# Fitting a minibinder to a thioesterase's strand edge and greasy flank

The site on 1,4-dihydroxy-2-naphthoyl-CoA thioesterase 2, from flowering plants (Mesangiospermae), posed a mixed chemical problem. A strand edge offered backbone hydrogen bonds, while beside it aromatic and aliphatic side chains lay among charged ones. A binder had to cover the greasy surface without stranding polar groups away from water.

Target sequence: MDPKSPEFIIDQPLKILGFVFDELSATRVSGHLTLTEKCCQPFKVLHGGVSALIAEALASLGAGIASGFKRVAGIHLSIHHLRPAALGEIVFAESFPVSVGKNIQVWEVRLWKAKKTETPDNKIMVSTSRVTLFCGLPIPDHVKDAPDELKKVISKL

Starting minibinder, 66 residues: SNFRLEVETEKRPGDVRVIVTLYRDGEKISTVTVTAPSDGDDSDETLRAAAELGIAIAQSKIESLQ

This is the structural model for those sequences.
């Protein structure tokens, strides 16, 4: 995979919003976002669409890594918006694989914020998401027209 | 601002790890870790892909700060 290609370049909307990645692996993708006005709806709380964007991006990166840096495409996203996050707060995001198959992966994404008081259990869940990604392999241009055994089986479905 | 990237790589049993640290004017401002599974036979290719991802994240951060 080429870092100059769109598949490897970090999602421009996340870059514009100021999202910061912390860990990327086949078992966890995490990061955080300090809420500025461009992250917020008119009432100065985190826009639900921004939460969905974060969920899609983190799940896609995790699925990409888990598939060996192959192309993935999100085919379903569900999200529950549980609690608001206000302008100026820091929202943390983390994602985990739920199921990693050869062609289909499901990742869970959680957004949370810290309580203002010092407590051992200081997480306030902002949203929870499930993202389904298709990670089928494209047939390489330089290879013969015959697909490999796995793609041959999938193409007959 | 003067930006510097520091890239650390490690081949491990079962995966490769890359740590990219971004400095601005000598101060560490971000660290990202990329860990990717590898079966040993493809570890050089996998390490390169993981490093490219980590560097792309750091470069995107630099662009957002300019």
């Amino acid at each position: 995979m080429d870092p100059k290609s769109p598949e490897f370049i970090i999602d421009q909307p996340l870059k514009i919003l100021g999202f910061v990645f912390d860990e990327l692996s086949a078992t966890r993708v995490s990061g955080h976002l300090t809420l500025t006005e461009k992250c917020c709806q008119p009432f100065k709380v985190l826009h639900g669409g921004v939460s969905a964007l974060i969920a899609e991006a983190l799940a896609s990166l995790g699925a990409g890594i888990a598939s060996g840096f192959k192309r993935v495409a999100g085919i379903h996203l569900s999200i529950h918006h549980l609690r608001p996050a206000a302008l100026g707060e820091i929202v943390f995001a983390e994602s985990f694989p739920v199921s990693v198959g050869k062609n289909i992966q499901v990742w869970e994404v959680r957004l949370w914020k810290a309580k203002k008081t010092e407590t051992p259990d200081n997480k306030i869940m902002v949203s929870t998401s499930r993202v389904t990604l298709f990670c089928g392999l494209p047939i390489p241009d330089h290879v013969k027209d015959a697909p490999d055994e796995l793609k041959k089986v999938i193409s007959k479905l | 601002s003067n930006f510097r990237l520091e890239v650390e790589t490690e081949k491990r049993p079962g995966d490769v790890r890359v740590i990219v640290t971004l400095y601005r004017d000598g101060e560490k401002i971000s660290t990202v870790t990329v860990t990717a599974p590898s079966d040993g036979d493809d570890s050089d290719e996998t390490l390169r892909a993981a490093a490219e991802l980590g560097i792309a994240i750091a470069q995107s951060k630099i662009e957002s700060l300019q």

All structures and binding outcomes here were computed rather than measured.

At the start, the binder's third strand paired with the target's backbone at Asp22 and Leu24. The binder's helix covered target Phe8, Ile10, Phe21, Leu24, Ile65 and Phe69 and formed a salt bridge to Lys15. Each round edited the best binder so far, called the current lead.

## Round 1: V32I+L53R

The predicted binding call for V32I+L53R was a large weakening relative to the current lead. Binder Val32, on the pairing strand, had rested on target Phe21, and helix residue Leu53 on target Phe8, Leu24 and Ile65. The variant could not be placed reliably. Burying arginine's charge was a plausible cause, although the two edits were not separated.

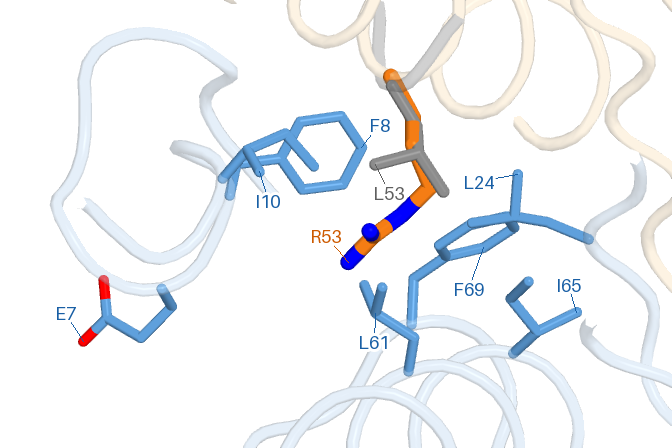
L53R overlaid on the earlier pose near target Phe8, Leu24 and Ile65, with the old side chain gray, the new one orange and target residues blue. Dashes in these pictures mark polar contacts in a single prediction; a bond that most other predictions lack is treated as absent in the text.

## Round 2: I57Y

In simulations of the complex, the I57Y variant bound far less favorably than the current lead. On the binder's helix, tyrosine kept isoleucine's contacts with target Ile10, Phe21 and Leu24, reached Leu61 and hydrogen-bonded to the Asp11 backbone. However, the binder shifted and its Val32 left target Phe21, suggesting that the ring was too bulky for the original fit.

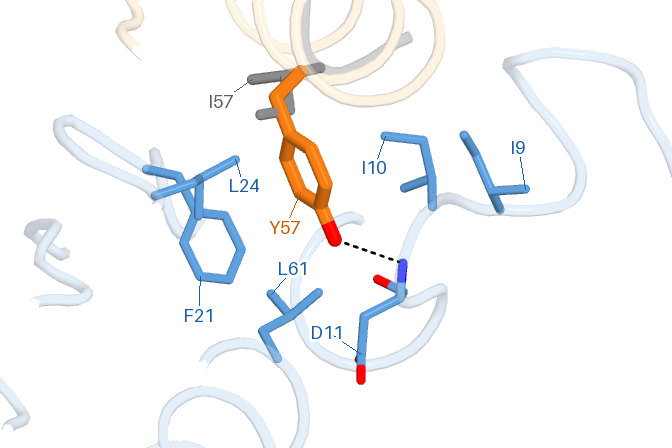
I57Y among target Ile10, Asp11, Phe21, Leu24 and Leu61.

## Round 3: P37Q

When P37Q was introduced into the current lead, predicted binding was greatly weakened. Binder Pro37 had lain against target Ala26 at the end of the pairing strand, and glutamine left no dependable pose. Proline's compact, rigid ring may have held that end in shape.

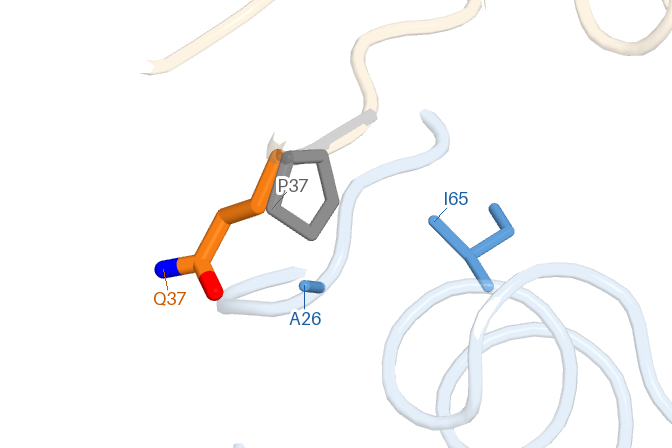
P37Q overlaid on the earlier pose beside target Ala26 and Ile65.

## Round 4: T33N+A49W

For T33N+A49W, the computed call was much weaker binding than the current lead's. Binder Asn33 kept threonine's backbone hydrogen bond to target Leu24 but lost the one to Asp22. On the helix, Trp49 met target Phe69 as alanine had, while binder Val32 lost target Phe21. Either asparagine's poorer strand preference or tryptophan's bulk could have loosened the pairing.

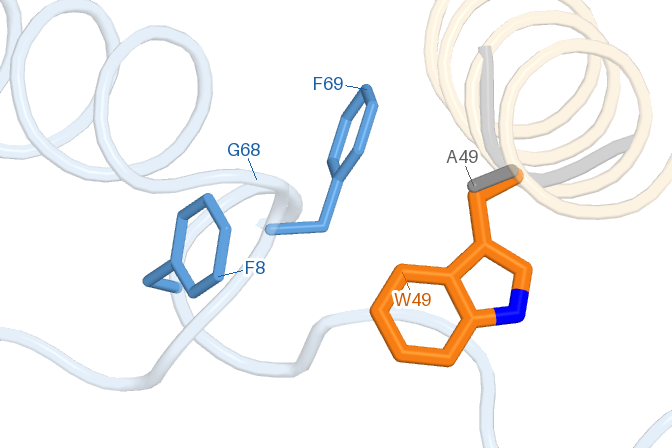
A49W near target Phe8, Gly68 and Phe69.

## Round 5: V34M+A50I

The modelled V34M+A50I variant bound far less favorably than the current lead. In the binder, strand residue Val34 had sat against target Leu24, and helix residue Ala50 had grazed target Phe69. Enlarging both may have crowded the strand and helix, but no trustworthy pose emerged to confirm this.

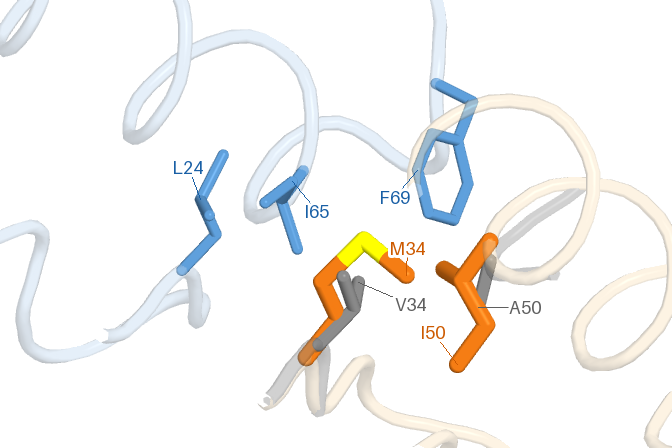
V34M+A50I overlaid on the earlier pose near target Leu24, Ile65 and Phe69.

## Round 6: V32E+S60E

Introducing V32E+S60E into the current lead sharply weakened predicted binding. Binder Val32 had covered target Phe21, while helix residue Ser60 had only brushed target Ile10 and Lys15. The variant's placement was uncertain. A carboxylate would be a poor partner for that phenyl ring, though either glutamate could have contributed.

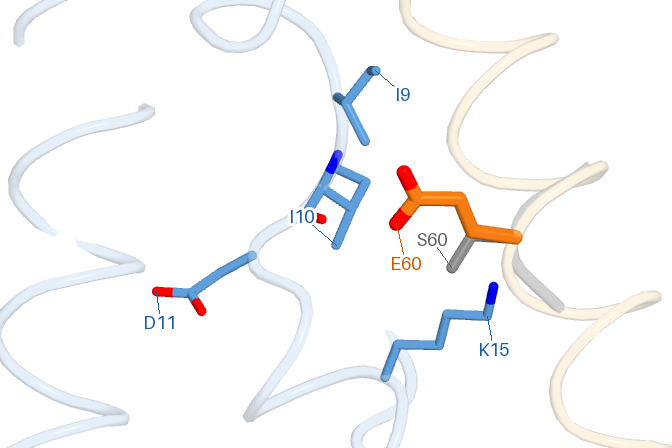
S60E overlaid on the earlier pose near target Ile10, Asp11 and Lys15.

## Round 7: T35I+S60D

The call for T35I+S60D was essentially unchanged predicted binding relative to the current lead. Binder Ile35 preserved threonine's backbone bond to target Leu24 and added contact with Ser25. Binder Asp60 turned a glancing approach to target Lys15 into a salt bridge. Exposed ion pairs often gain little in competition with water, which may have applied here. Neither edit was kept.

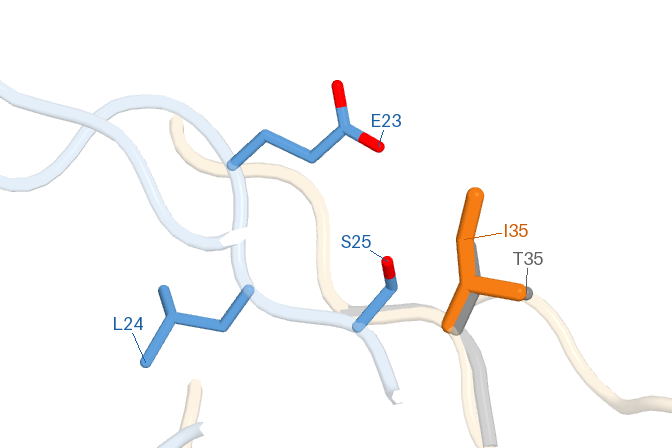
T35I beside target Glu23, Leu24 and Ser25.

## Round 8: P37D+E52P

In simulation, the P37D+E52P variant bound much less favorably than the current lead. Binder Pro37 had touched target Ala26, whereas helix residue Glu52 had no consistent partner. No reliable complex was obtained. Both edits carried structural risk: one removed the strand's rigid proline, and the other put proline where it would interrupt helical hydrogen bonding.

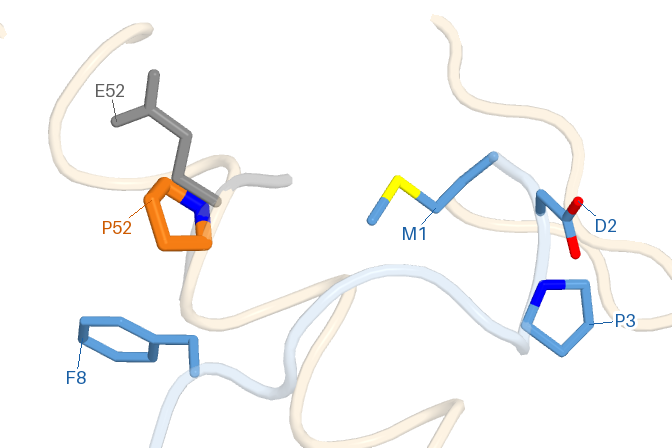
E52P with target Met1, Asp2, Pro3 and Phe8.

## Round 9: V32R

When V32R entered the current lead, predicted binding was severely weakened. The binder no longer had a well-defined placement. This edit isolated position 32, and suggested that a long, charged side chain could not replace valine's compact hydrophobic contact with target Phe21.

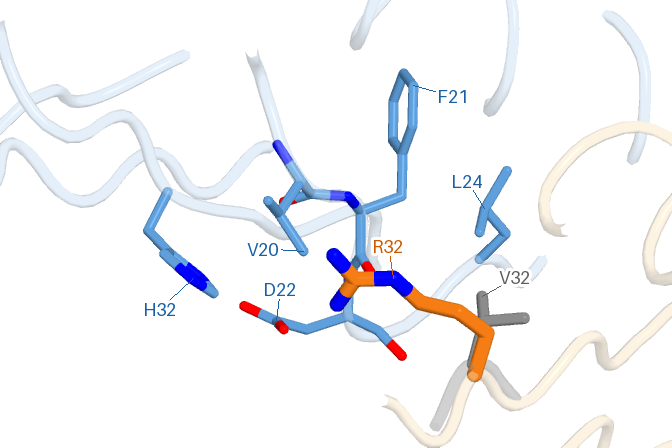
V32R overlaid on the earlier pose near target Val20, Phe21 and Asp22.

## Round 10: A56V

For A56V, predicted binding was weakened relative to the current lead. On the binder's helix, Ala56 had skimmed target Phe8 and Ile10, and valine made firmer contact with Ile10. That contact did not explain the loss, though valine's branching is generally less suited to a helix.

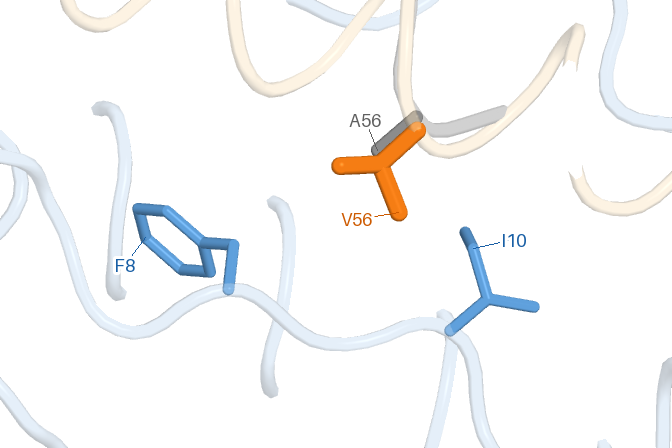
A56V beside target Phe8 and Ile10.

## Round 11: A50M+E52R

In the modelled complex, A50M+E52R bound far less favorably than the current lead. Binder Ala50 had scarcely reached target Phe69, and binder Glu52 had made no lasting contact. Without a credible pose the cause stayed open, although methionine may have needed more room than position 50 offered.

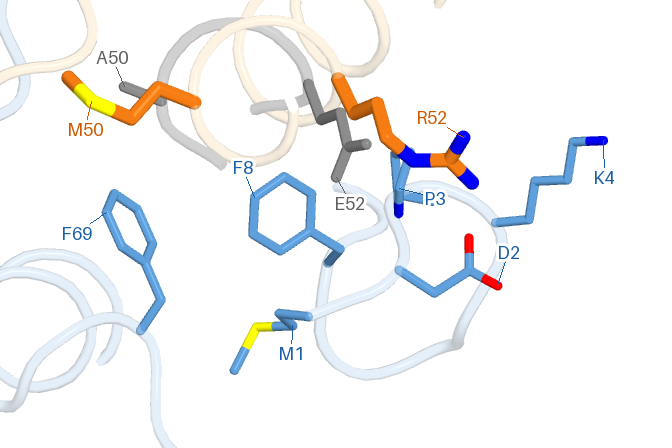
A50M+E52R overlaid on the earlier pose near target Asp2, Phe8 and Phe69.

## Round 12: A49M+E52S

When A49M+E52S was introduced into the current lead, predicted binding improved. On the binder's helix, Met49 retained alanine's contact with target Phe69, and Ser52 touched target Leu150 where glutamate had lacked a steady partner. Flexible methionine may have fitted the aromatic ring more fully, or the smaller, neutral serine may have eased the approach. Credit could not be divided, and both edits were carried forward.

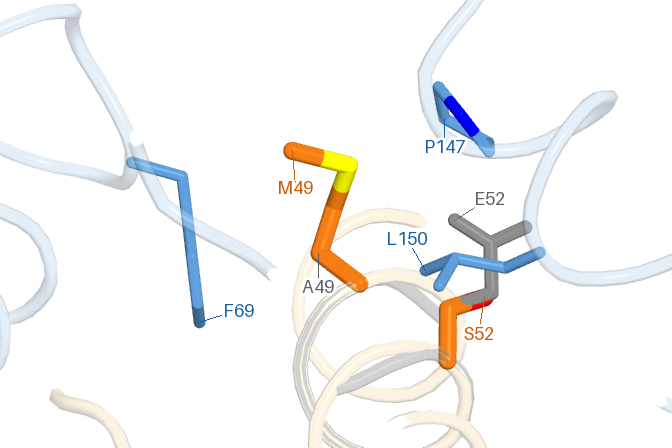
A49M+E52S near target Phe69, Pro147 and Leu150, with the old binder overlaid on the new pose.

## Round 13: I57F

The computed call on I57F was greatly weakened binding relative to the current lead. Binder Ile57 contacted target Phe21 and Leu24 in this lead, and phenylalanine added Ile10 and Leu61. Since tyrosine had fared similarly, the likely problem was the ring's size or shape rather than its hydroxyl. Touching more residues did not mean fitting better.

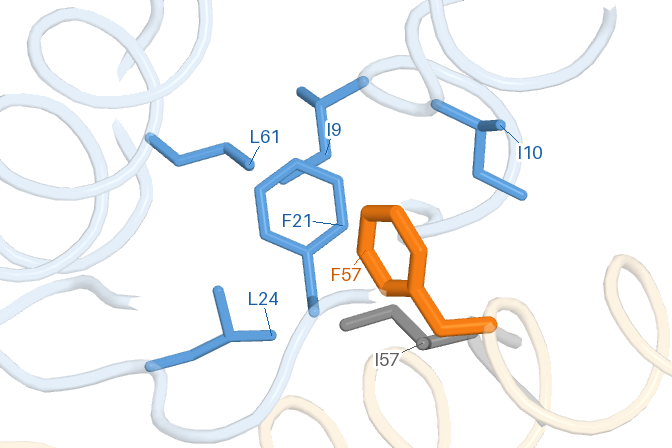
I57F among target Ile10, Phe21, Leu24 and Leu61.

## Round 14: V32T+L53Y

Simulations had V32T+L53Y binding far less favorably than the current lead. Binder Thr32 gave up target Phe21 and merely grazed Asp22. Binder Tyr53 kept target Leu24, lost Ile65 and spread across Phe8, Ile10, Leu61 and Phe69. The binder moved, and its Thr33 and Thr35 lost their backbone bonds to the target. Broader packing appeared to have come at the expense of strand pairing.

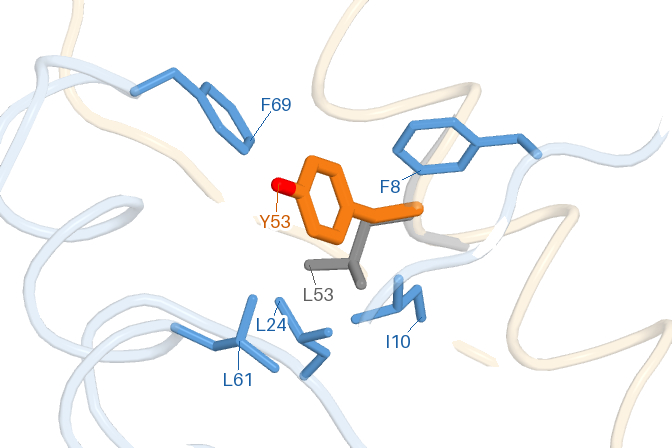
L53Y among target Phe8, Ile10, Leu24, Leu61 and Phe69, with the old binder overlaid on the new pose.

## Round 15: V32N+Q59D

Adding V32N+Q59D to the current lead greatly weakened predicted binding. Binder Asn32 exchanged valine's packing against target Phe21 for a hydrogen bond to that residue's backbone. On the helix, Asp59 lost glutamine's faint contact with target Leu157. The hydrogen bond seemed a poor substitute for hydrophobic cover, though a cost from aspartate could not be excluded.

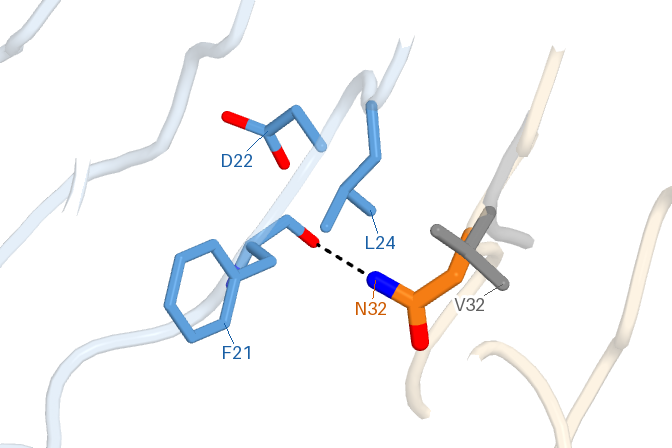
V32N beside target Phe21, Asp22 and Leu24.

## Round 16: K61Q

For K61Q, the predicted binding call was an improvement on the current lead. Late in the binder's helix, Lys61 had hardly reached target Val20, whereas glutamine settled against it. A neutral side chain was probably easier to hold beside that nonpolar residue. Binder Val32 also gained target Asp22, and binder Met49 and Ala56 gained target Phe8. The edit was carried forward.

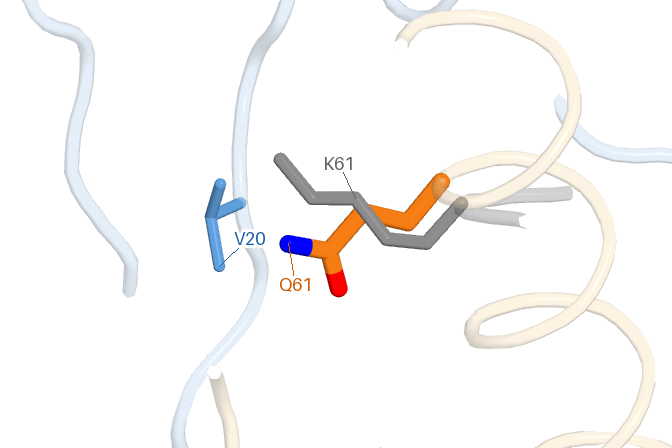
K61Q beside target Val20.

## Round 17: S52R

In simulations, the S52R variant bound about as favorably as the current lead. Binder Ser52 by now lay against target Phe8. Arginine kept that contact and hydrogen-bonded to the target's Pro6 backbone, while binder Ala56 gained target Ile10. The cost of ordering a long side chain may have offset these additions. Serine stayed.

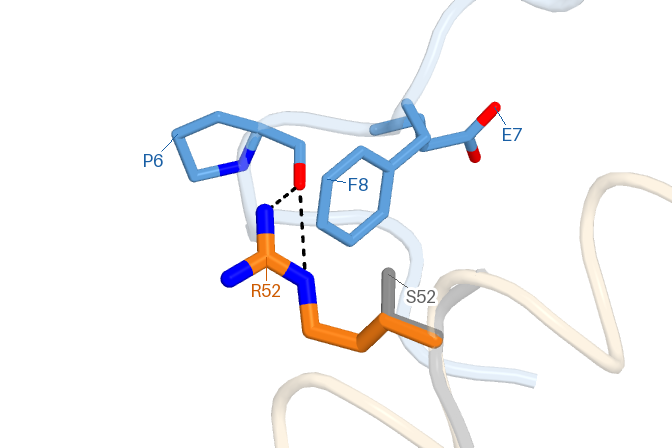
S52R near target Pro6, Glu7 and Phe8.

## Round 18: T33K

When T33K was placed in the current lead, predicted binding was left essentially unchanged. Binder Lys33 made the same backbone hydrogen bonds to target Asp22 and Leu24 as threonine. The side chain seemed to matter little provided the pairing survived intact, as it had not in the asparagine-containing variant. The edit was not kept.

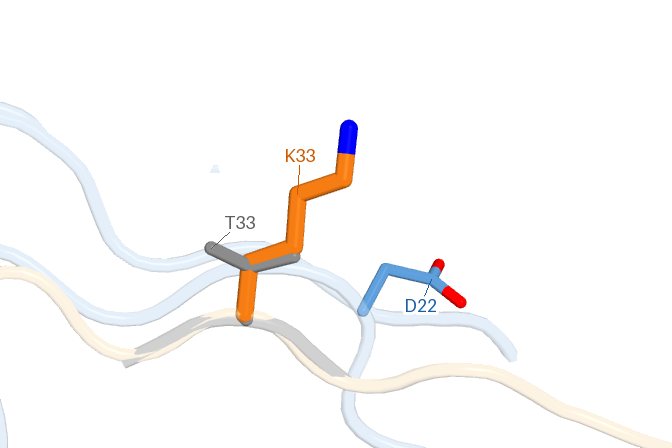
T33K beside target Asp22.

## Round 19: L5R+A50V

The computed binding call for L5R+A50V was about level with the current lead. Position 5, on the binder's first strand, had no steady target contact before or after. Binder Val50 firmed up alanine's light touch on target Phe69, and binder Ser64 gained a hydrogen bond to the target's Lys15 backbone. Modest growth at position 50 appeared tolerable, but neither edit was retained.

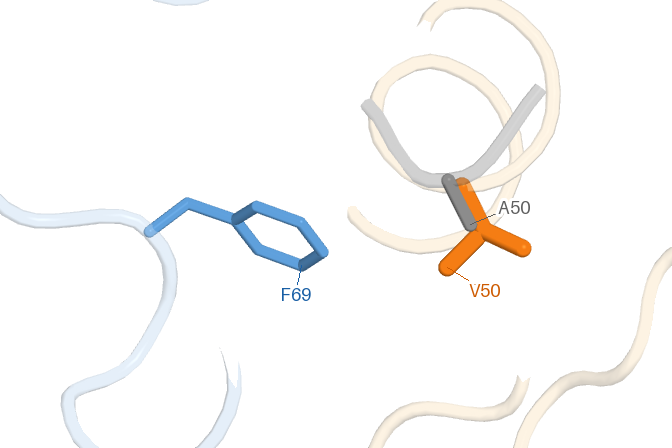
A50V beside target Phe69.

## What the predictions favored

The best design was the starting binder with A49M+E52S+K61Q. Its predicted binding was far better than the start's, and its interface was modelled with confidence.

Final sequence: SNFRLEVETEKRPGDVRVIVTLYRDGEKISTVTVTAPSDGDDSDETLRMAASLGIAIAQSQIESLQ

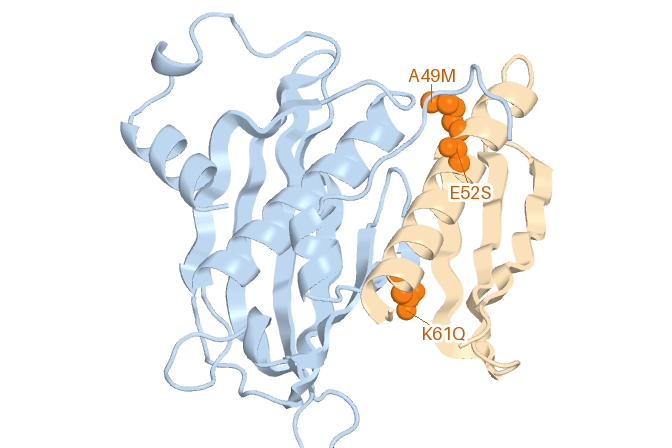
The whole final complex, with the target pale blue, the binder pale orange and the side chains changed by A49M+E52S+K61Q as orange spheres.

The predictions favored intact strand pairing, from the backbone of binder positions 33 and 35 to target Asp22 and Leu24, with some freedom in those two binder side chains. Around them sat compact nonpolar binder residues: Val32 on target Phe21, Val34 on target Leu24, Ala36 on target Phe69 and Pro37 on target Ala26.

On the binder's helix, they favored aliphatic Leu53 and Ile57 over the target's central hydrophobic patch, and a small alanine at 56. The gains came around that core, from flexible Met49 together with Ser52 near target Phe8 and Phe69, and from neutral Gln61 against target Val20. Binder Glu63 supplied an acidic partner for target Lys15.

The predictions disfavored aromatic rings at binder position 57, variants with arginine or tyrosine at 53, polar or charged residues at 32, and loss of Pro37. Variants with isoleucine or methionine at 50 also fared poorly, though always alongside another edit. Overall, they favored a snug aliphatic core and undisturbed strand pairing over simply adding contacts.